# Shaping a helical minibinder against TerB

The target is the tellurite resistance protein TerB from Kordia, possibly a single domain of it: MDVTSQTAVVFYQHLGKLFYAMALADKKIKKEEFQAMKKEIALLSLSENYTITDAEIDIEHHITSTFKILYFEKATSQACFDDFVTFKRKYESLFTPSIKKAILKIAGKILASFSNVNKSELMLLAKLSIEFKKNVD

The starting design is a minibinder of 92 residues: NNEENMTLEELRRYNLGAISDLHKLAVYWLELMAEIGSATEGDIREARRRFESIMRENAAARTRAELEAVLDRAFDLAREVFNAYMRAMAAQ

Backbone model:
């Protein structure tokens, strides 16, 4: 599948859904936690490991704007995680081994930047890791 | 994930699935640490022994309180490995 600018925007919007699901797994996010997450995402946008297209894309904007929309709409953690998994399964070619590793790494960094990782957050990381391994077969 | 309506056997089965998932995740992190020289095969073997011990405790538990404590131990072990992994990545 060719990666268009439009497809890349949808990909980064779905990363926003994933990070929202993790941040809201068991609690509301504090402003300090949201700012810490934004810093990790800004560092991500400087990394070529997360780039899926040659087009100029404001990665941080698409991730954080999606997060904010979901927050104002009071979307549930479970619905957002399920949407991400559905997207991943439809667009598996976007989720190369390198991209999967990068997503797991930044998800871990975001959760570590909050406070001591809780049970709900750990279980979501486990589910994500298992989902990413299903296509190794 | 404390469902008051679960029977003892349903909670035991839920625990087994959760412990298995956490075990796989913890081993994944240890394998990544091993790739950069911050963990050994002995560390991976020790983590497996600890999760297997927790699985045996789960099978032997006779009360809800015991099953909840077993699951807490599995989470604590997974969190211990997570924190070690994050520390190893920060040192790179």
């Amino acid at each position: 599948m060719d990666v268009t600018s439009q497809t890349a925007v949808v990909f980064y919007q779905h990363l926003g859904k994933l990070f929202y699901a993790m941040a809201l797994a068991d609690k509301k996010i504090k402003k300090e936690e949201f700012q810490a997450m934004k810093k990790e995402i800004a560092l991500l946008s400087l990394s070529e490991n997360y780039t899926i297209t040659d087009a100029e894309i404001d990665i941080e904007h698409h991730i954080t704007s999606t997060f904010k929309i979901l927050y104002f709409e009071k979307a549930t953690s479970q619905a957002c995680f399920d949407d991400f998994v559905t997207f991943k399964r439809k667009y598996e070619s976007l989720f190369t081994p390198s991209i999967k590793k990068a997503i797991l790494k930044i998800a871990g960094k975001i959760l570590a930047s909050f406070s001591n990782v809780n049970k709900s957050e750990l279980m979501l990381l486990a589910k994500l890791s298992i989902e990413f391994k299903k296509n190794v077969d | 994930n404390n469902e008051e309506n679960m029977t003892l056997e349903e909670l035991r089965r839920y625990n087994l699935g959760a412990i298995s998932d956490l075990h796989k995740l913890a081993v994944y992190w240890l394998e990544l640490m091993a790739e950069i020289g911050s963990a050994t095969e002995g560390d991976i073997r020790e983590a497996r022994r600890r999760f297997e011990s927790i699985m045996r405790e789960n099978a032997a538990a006779r009360t809800r309180a015991e099953l909840e404590a077993v699951l807490d131990r599995a989470f604590d072990l997974a969190r211990e490995v997570f924190n070690a992994y994050m520390r190893a990545m920060a040192a790179q």

The site consists of two helical stretches of the target and the loop between them, which runs from Ser115 to Asn118. It offers nonpolar side chains such as Leu104, Val117, Leu122, Met123 and Leu125, a low surface at Gly108 and Ala112, and several lysines.

The starting binder meets it with helices 1 and 3. Helix 1 lies along the target's Met123, Leu125, Ala126 and Ile130 and reaches across to Leu104 and Lys101. Helix 3 covers Gly108, Ala112, Val117 and Leu122. The binder's Glu35 and Asp72 form salt bridges with the target's Lys101 and Lys119, respectively.

All structures and binding effects here come from computed models and their scoring, not from measurement. Edits always refer to the binder, and each variant is built on and compared with the baseline, the best design up to that point.

## Helix 3 at Ala112 and the Val117 loop

The variant p.Phe82Leu ranks worse than the starting design. On helix 3, Phe82 lies against the target's Gly108, Ala112 and Val117, whereas leucine keeps only Val117. Glycine and alanine leave room on a helix surface for a broad, flat ring, and the shorter leucine probably cannot fill that space.

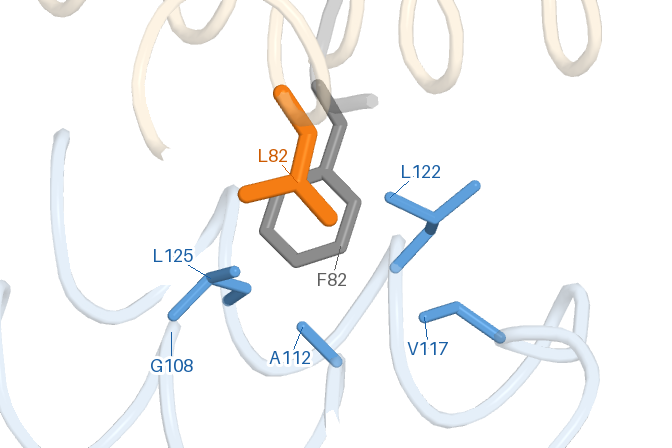
The edit p.Phe82Leu near the target's Gly108, Ala112 and Val117, with the old side chain in gray, the new one in orange and target residues in blue. Dashes in these pictures mark polar contacts in a single prediction; the discussion ignores those that don't recur across predictions.

With p.Asp21Val/p.Phe82Leu, predicted binding is far weaker. The model finds no reliable placement for the binder, so there are no new contacts to inspect. In the baseline, Asp21 on helix 1 rests against the target's Ile130. Since Leu82 alone costs less, Val21 appears to add to the damage, even though a nonpolar residue might seem a natural partner for isoleucine. Valine's modest helix propensity or the loss of a polar group may be responsible.

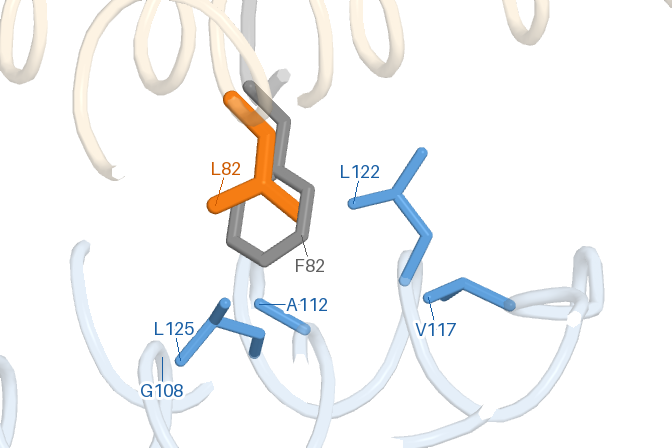
The p.Phe82Leu edit of this pair, with the target's Gly108, Ala112, Val117, Leu122 and Leu125.

The pair p.Ala59Gly/p.Asn83Tyr comes out far ahead in the prediction and becomes the baseline. Position 59, on helix 2, has no lasting contact with the target as either residue. On helix 3, Asn83 only grazes the target's Asn116, while the longer tyrosine makes a hydrogen bond to the backbone of Val117. Loops often leave backbone groups free to pair, so this bond is the likelier source of the gain, although neither edit is tested alone. The binder's Trp29 also loses contact with the target's Leu122.

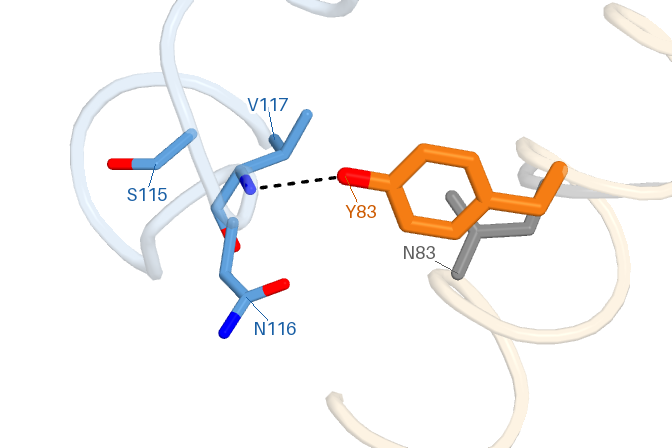
The edit p.Asn83Tyr beside the target's Ser115, Asn116 and Val117.

## Around Lys119, Met123 and the loop

Next, p.Ala18Ile/p.Leu71Asn scores above the baseline, and both edits are carried forward. Position 18 on helix 1 touches the target's Met123 before and after, but isoleucine offers that flexible side chain more nonpolar surface. On helix 3, Leu71 has no consistent partner, whereas Asn71 accepts a hydrogen bond from the target's Lys119. The binder's Arg79 also settles against Val117. Either edit, or both, could account for the improvement.

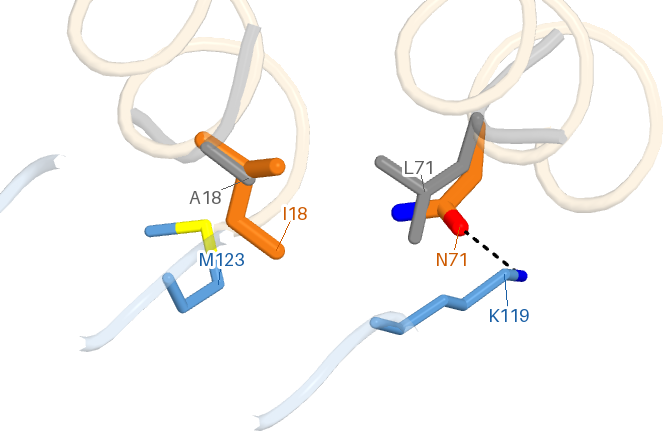
The edits p.Ala18Ile and p.Leu71Asn with the target's Met123 and Lys119.

The variant p.Phe82Tyr/p.Tyr83Gln is predicted to bind far worse, and it yields no trustworthy model of the complex. Tyrosine at 82 would bring a hydroxyl into the largely nonpolar patch at the target's Gly108, Ala112 and Val117. Glutamine at 83 removes the ring that lies on Val117 and may fall short of its backbone. Both are plausible costs, and they cannot be separated here.

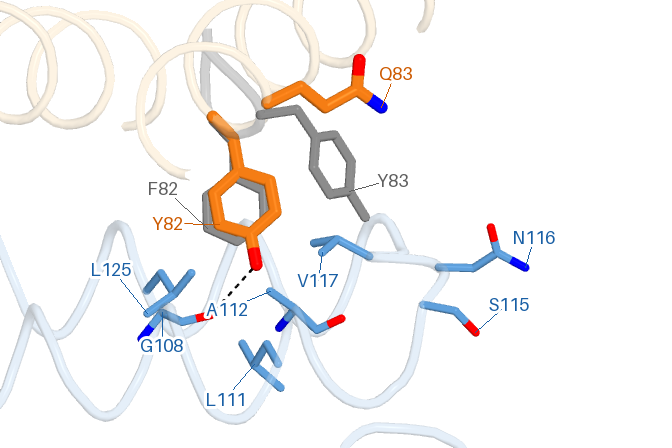
The edits p.Phe82Tyr and p.Tyr83Gln among target residues including Gly108, Ala112, Asn116 and Val117.

The single edit p.Asn5Gly ranks level with the baseline and is not kept. It sits in a loop near the binder's N-terminus, where neither residue engages the target.

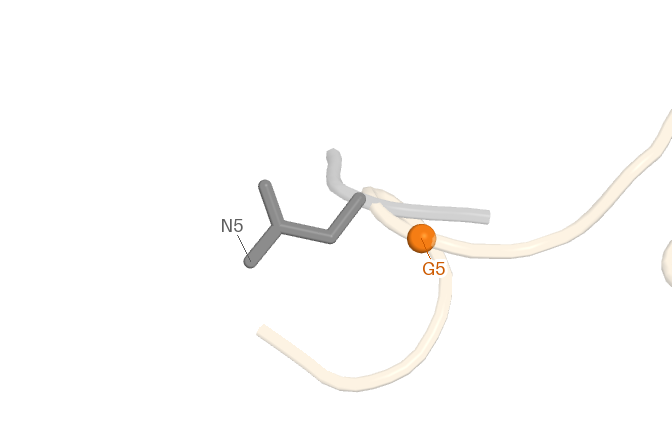
The edit p.Asn5Gly, with no target residue near enough to draw.

For p.Ile18Ala/p.Ala34Glu, predicted binding is weaker. Alanine at 18 still touches the target's Met123, and position 34, also on helix 1, stays out of the interface. On helix 3, however, Phe75 trades Met123 for the target's Asn118, and Arg79 loses its hydrogen bond to the Val117 backbone. This suggests that bulk at 18 helps seat the binder around Met123, though an indirect effect of Glu34 remains possible.

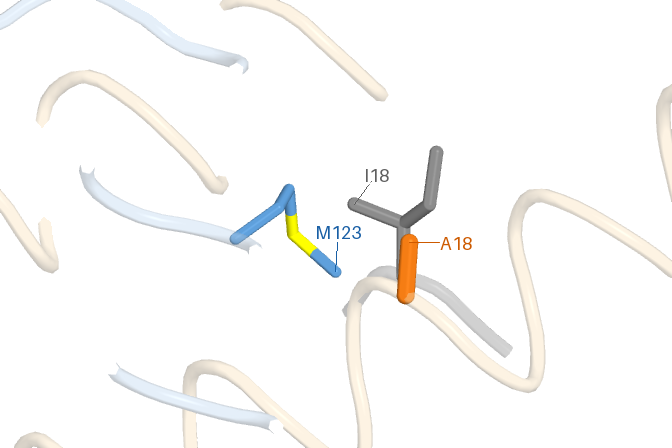
The edit p.Ile18Ala next to the target's Met123.

The combination p.Leu25Arg/p.Asp72Asn falls far behind in the prediction, with no dependable binding geometry. In the baseline, Leu25 on helix 1 sits on the target's Leu125 and Ala126, and Asp72 on helix 3 pairs with Lys119. Arginine would force a long, charged side chain onto a nonpolar surface, and asparagine lacks the charge needed for the salt bridge. Either change could unsettle the complex.

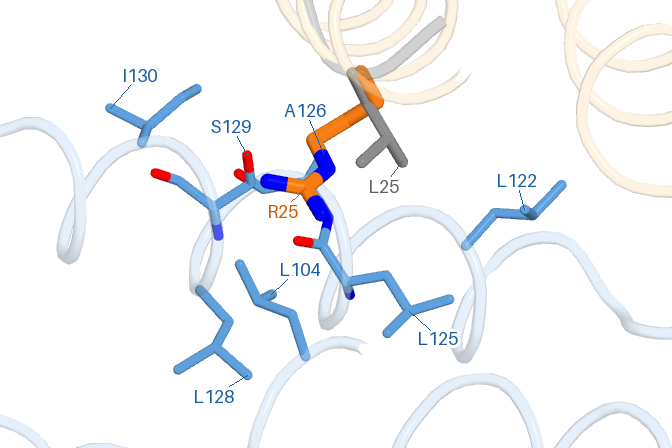
The edit p.Leu25Arg, with the variant laid onto the earlier design's pose, near the target's Leu122, Leu125 and Ala126.

## Positions on helices 1 and 2

Predicted binding is essentially unchanged by p.Ser53Gly, so the baseline stands. This helix 2 position makes no sustained contact with the target as serine or glycine.

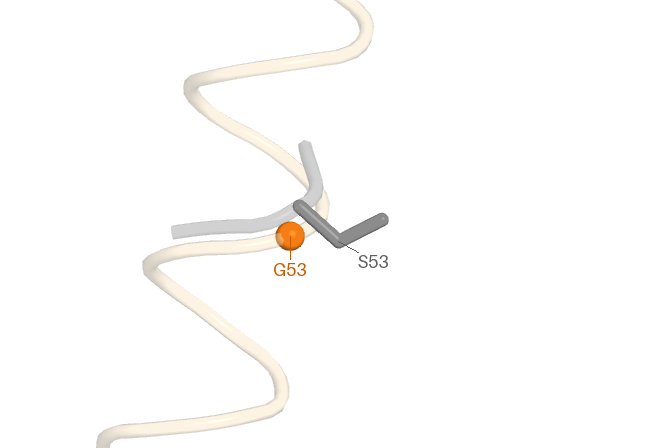
The edit p.Ser53Gly, with no target residue close enough to show.

The variant p.His23Met scores about the same as the baseline and is also set aside. Although position 23 lies on helix 1 close to interface residues, neither side chain settles on the target, so methionine's nonpolar surface apparently goes unused.

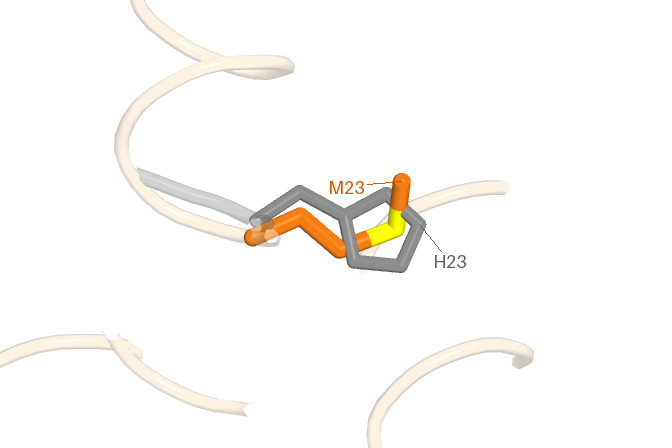
The edit p.His23Met, with no target residue within drawing range.

## The surface around Leu122 and Leu125

The variant p.Leu22Val/p.Arg79Val ranks far worse. On helix 1, Leu22 reaches the target's Met123, but the shorter valine no longer holds that contact. On helix 3, Val79 still touches the target's Val117 but has no polar group to replace arginine's hydrogen bond to the backbone. The binder's Trp29 regains Leu122, which evidently does not compensate. Reach probably matters at one or both positions, and two added valines may also weaken the helices.

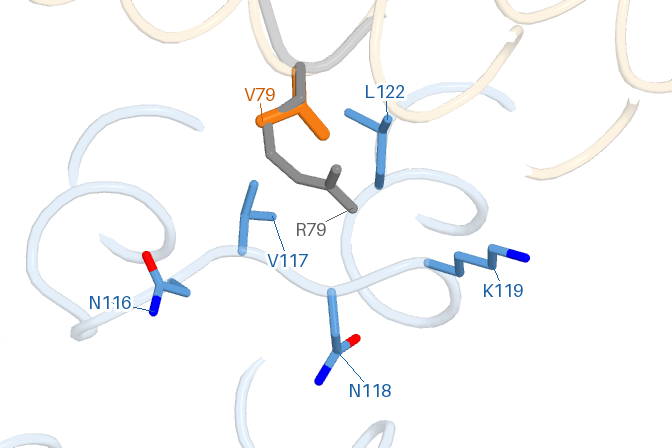
The p.Arg79Val edit beside the target's Asn116, Val117, Asn118, Lys119 and Leu122.

With p.Trp29Leu, the design is predicted to bind better, and this becomes the baseline. Trp29 on helix 1 presses on the target's Leu125, while leucine merely brushes Leu104. The new contacts appear elsewhere along the helix: the binder's Asp21 reaches Met123, Tyr28 reaches Ser129, and Glu31 forms a salt bridge with Lys133.

The edit is made alone, so the gain belongs to it. A reasonable inference is that the large indole holds helix 1 slightly off the target, and that a smaller side chain lets its neighbors fit more closely.

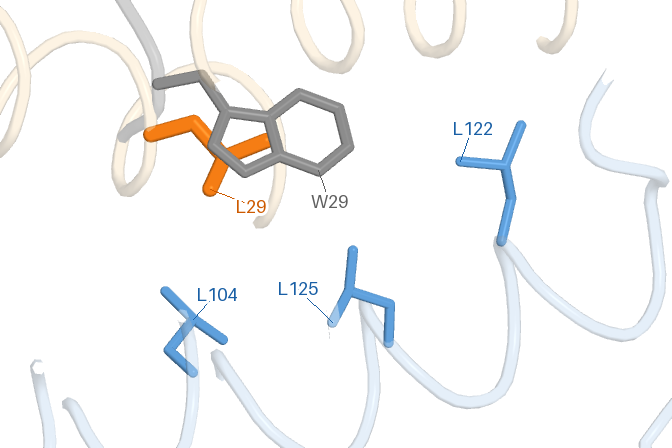
The edit p.Trp29Leu with the target's Leu104, Leu122 and Leu125.

## The rim of the interface and beyond

The pair p.Ile18Val/p.Asp21Asn ties with the baseline in the prediction and is not adopted. Val18 keeps the contact with the target's Met123, and Asn21 lies against Met123 and Ile130 as aspartate does. Unless the two effects cancel, a smaller branched residue is enough at 18, and a polar residue of aspartate's shape can serve at 21 without the charge.

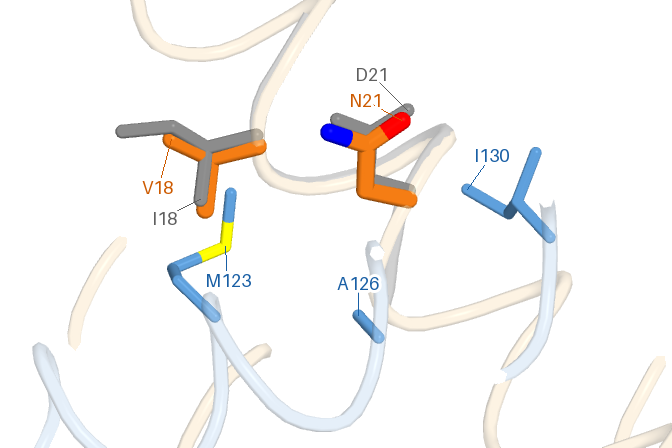
The edits p.Ile18Val and p.Asp21Asn near the target's Met123, Ala126 and Ile130.

Combining p.Asn5Gly/p.Glu68Ser leaves the ranking about where it is, and neither edit is retained. Position 5 in the loop and position 68 on helix 3 have no stable target partner before or after.

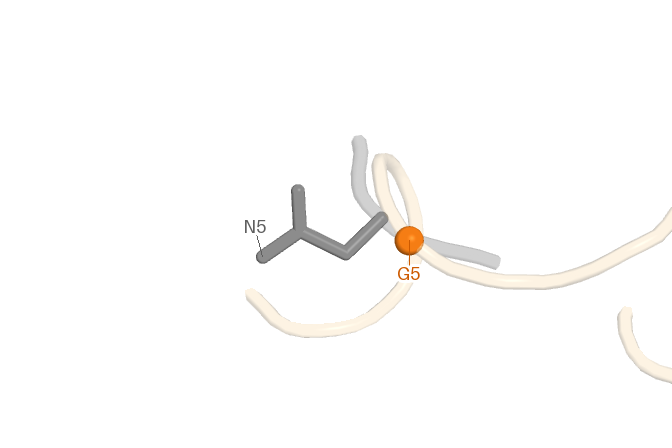
The p.Asn5Gly edit of this pair, with no target residue near enough to appear.

The edit p.Tyr85Val scores on a par with the baseline, which stays in place. Tyr85 on helix 3 only skims the target's Lys101, Leu104 and Lys105, and valine gives up those light contacts. Elsewhere, the binder's Leu32 gains Lys105, Glu35 lies closer along Lys101 and Tyr83 gains Ala112, while Arg79 loses Leu122. These shifts seem to balance, so the ring at 85 looks dispensable.

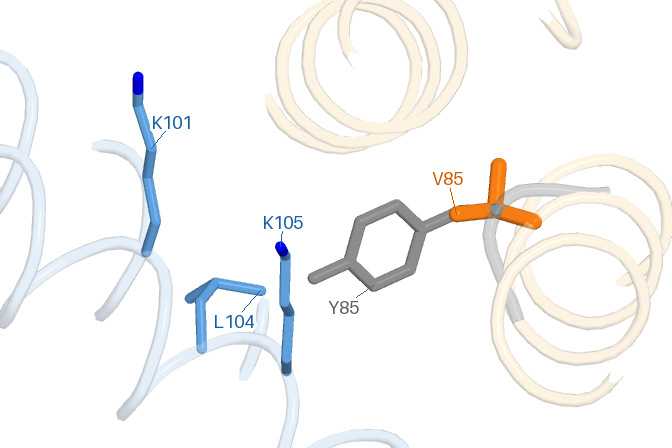
The edit p.Tyr85Val beside the target's Lys101, Leu104 and Lys105.

The variant p.Tyr28Ala/p.Phe82Met scores below the baseline. Tyr28 on helix 1 spans the target's Leu104, Ser129 and Lys133, whereas alanine loses Leu104 and hardly reaches the others. Met82 keeps Ala112, Val117 and Leu125 but gives up Gly108 and Leu122, which Phe82 covers in the baseline. The binder's Tyr83 gains Ala112, yet the loss of the rings probably outweighs this. Their separate shares are unknown, though the result agrees with that for leucine at 82.

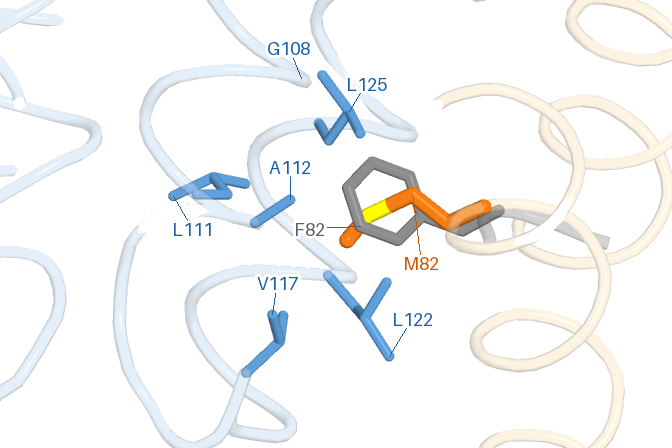
The p.Phe82Met edit with the target's Gly108, Ala112, Val117, Leu122 and Leu125.

## The resulting design

The best design overall carries p.Ala18Ile/p.Trp29Leu/p.Ala59Gly/p.Leu71Asn/p.Asn83Tyr. It ranks far better than the start, and its interface is predicted with confidence.

Its sequence is: NNEENMTLEELRRYNLGIISDLHKLAVYLLELMAEIGSATEGDIREARRRFESIMRENGAARTRAELEAVNDRAFDLAREVFYAYMRAMAAQ

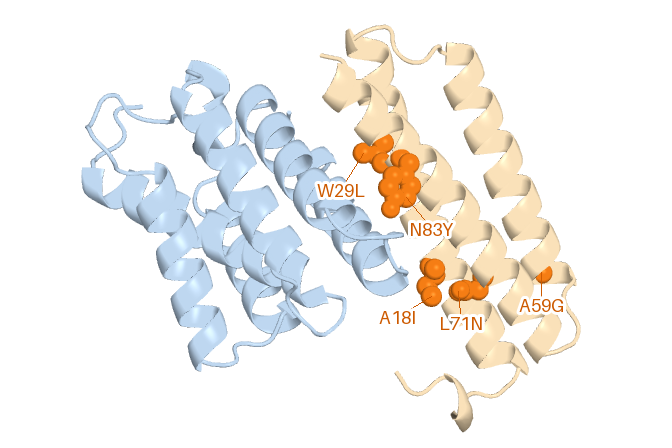
The whole final complex, with the target in pale blue, the binder in pale orange and side chains that differ from the start as orange spheres.

## What TerB wants from a binder

The predictions favor a nonpolar center bordered by polar contacts. The clearest single-edit evidence supports phenylalanine over leucine at binder position 82, across the target's Gly108, Ala112 and Val117, and leucine over tryptophan at 29.

The remaining preferences rest on paired edits and modelled contacts. At the target's loop, they favor long side chains that can hydrogen bond to the Val117 backbone, as Arg79 and Tyr83 do. The target's Met123 suits a nonpolar cluster of isoleucine or valine at 18, Leu22 and Phe75. Binder Leu25 covers Leu125 and Ala126, Tyr28 stretches from Leu104 to Lys133, and position 21 appears to suit aspartate or asparagine. The target's lysines are met by acids or an amide: Glu35 at Lys101, Glu31 at Lys133, and Asn71 and Asp72 at Lys119.

The predictions argue against shrinking the side chains at 22, 28, 79 and 82, putting a charge at 25 or a hydroxyl at 82, removing the charge at 72, and placing valine at 21 or glutamine at 83. The edits tried at 5, 23, 53, 68 and 85 make little difference to predicted binding.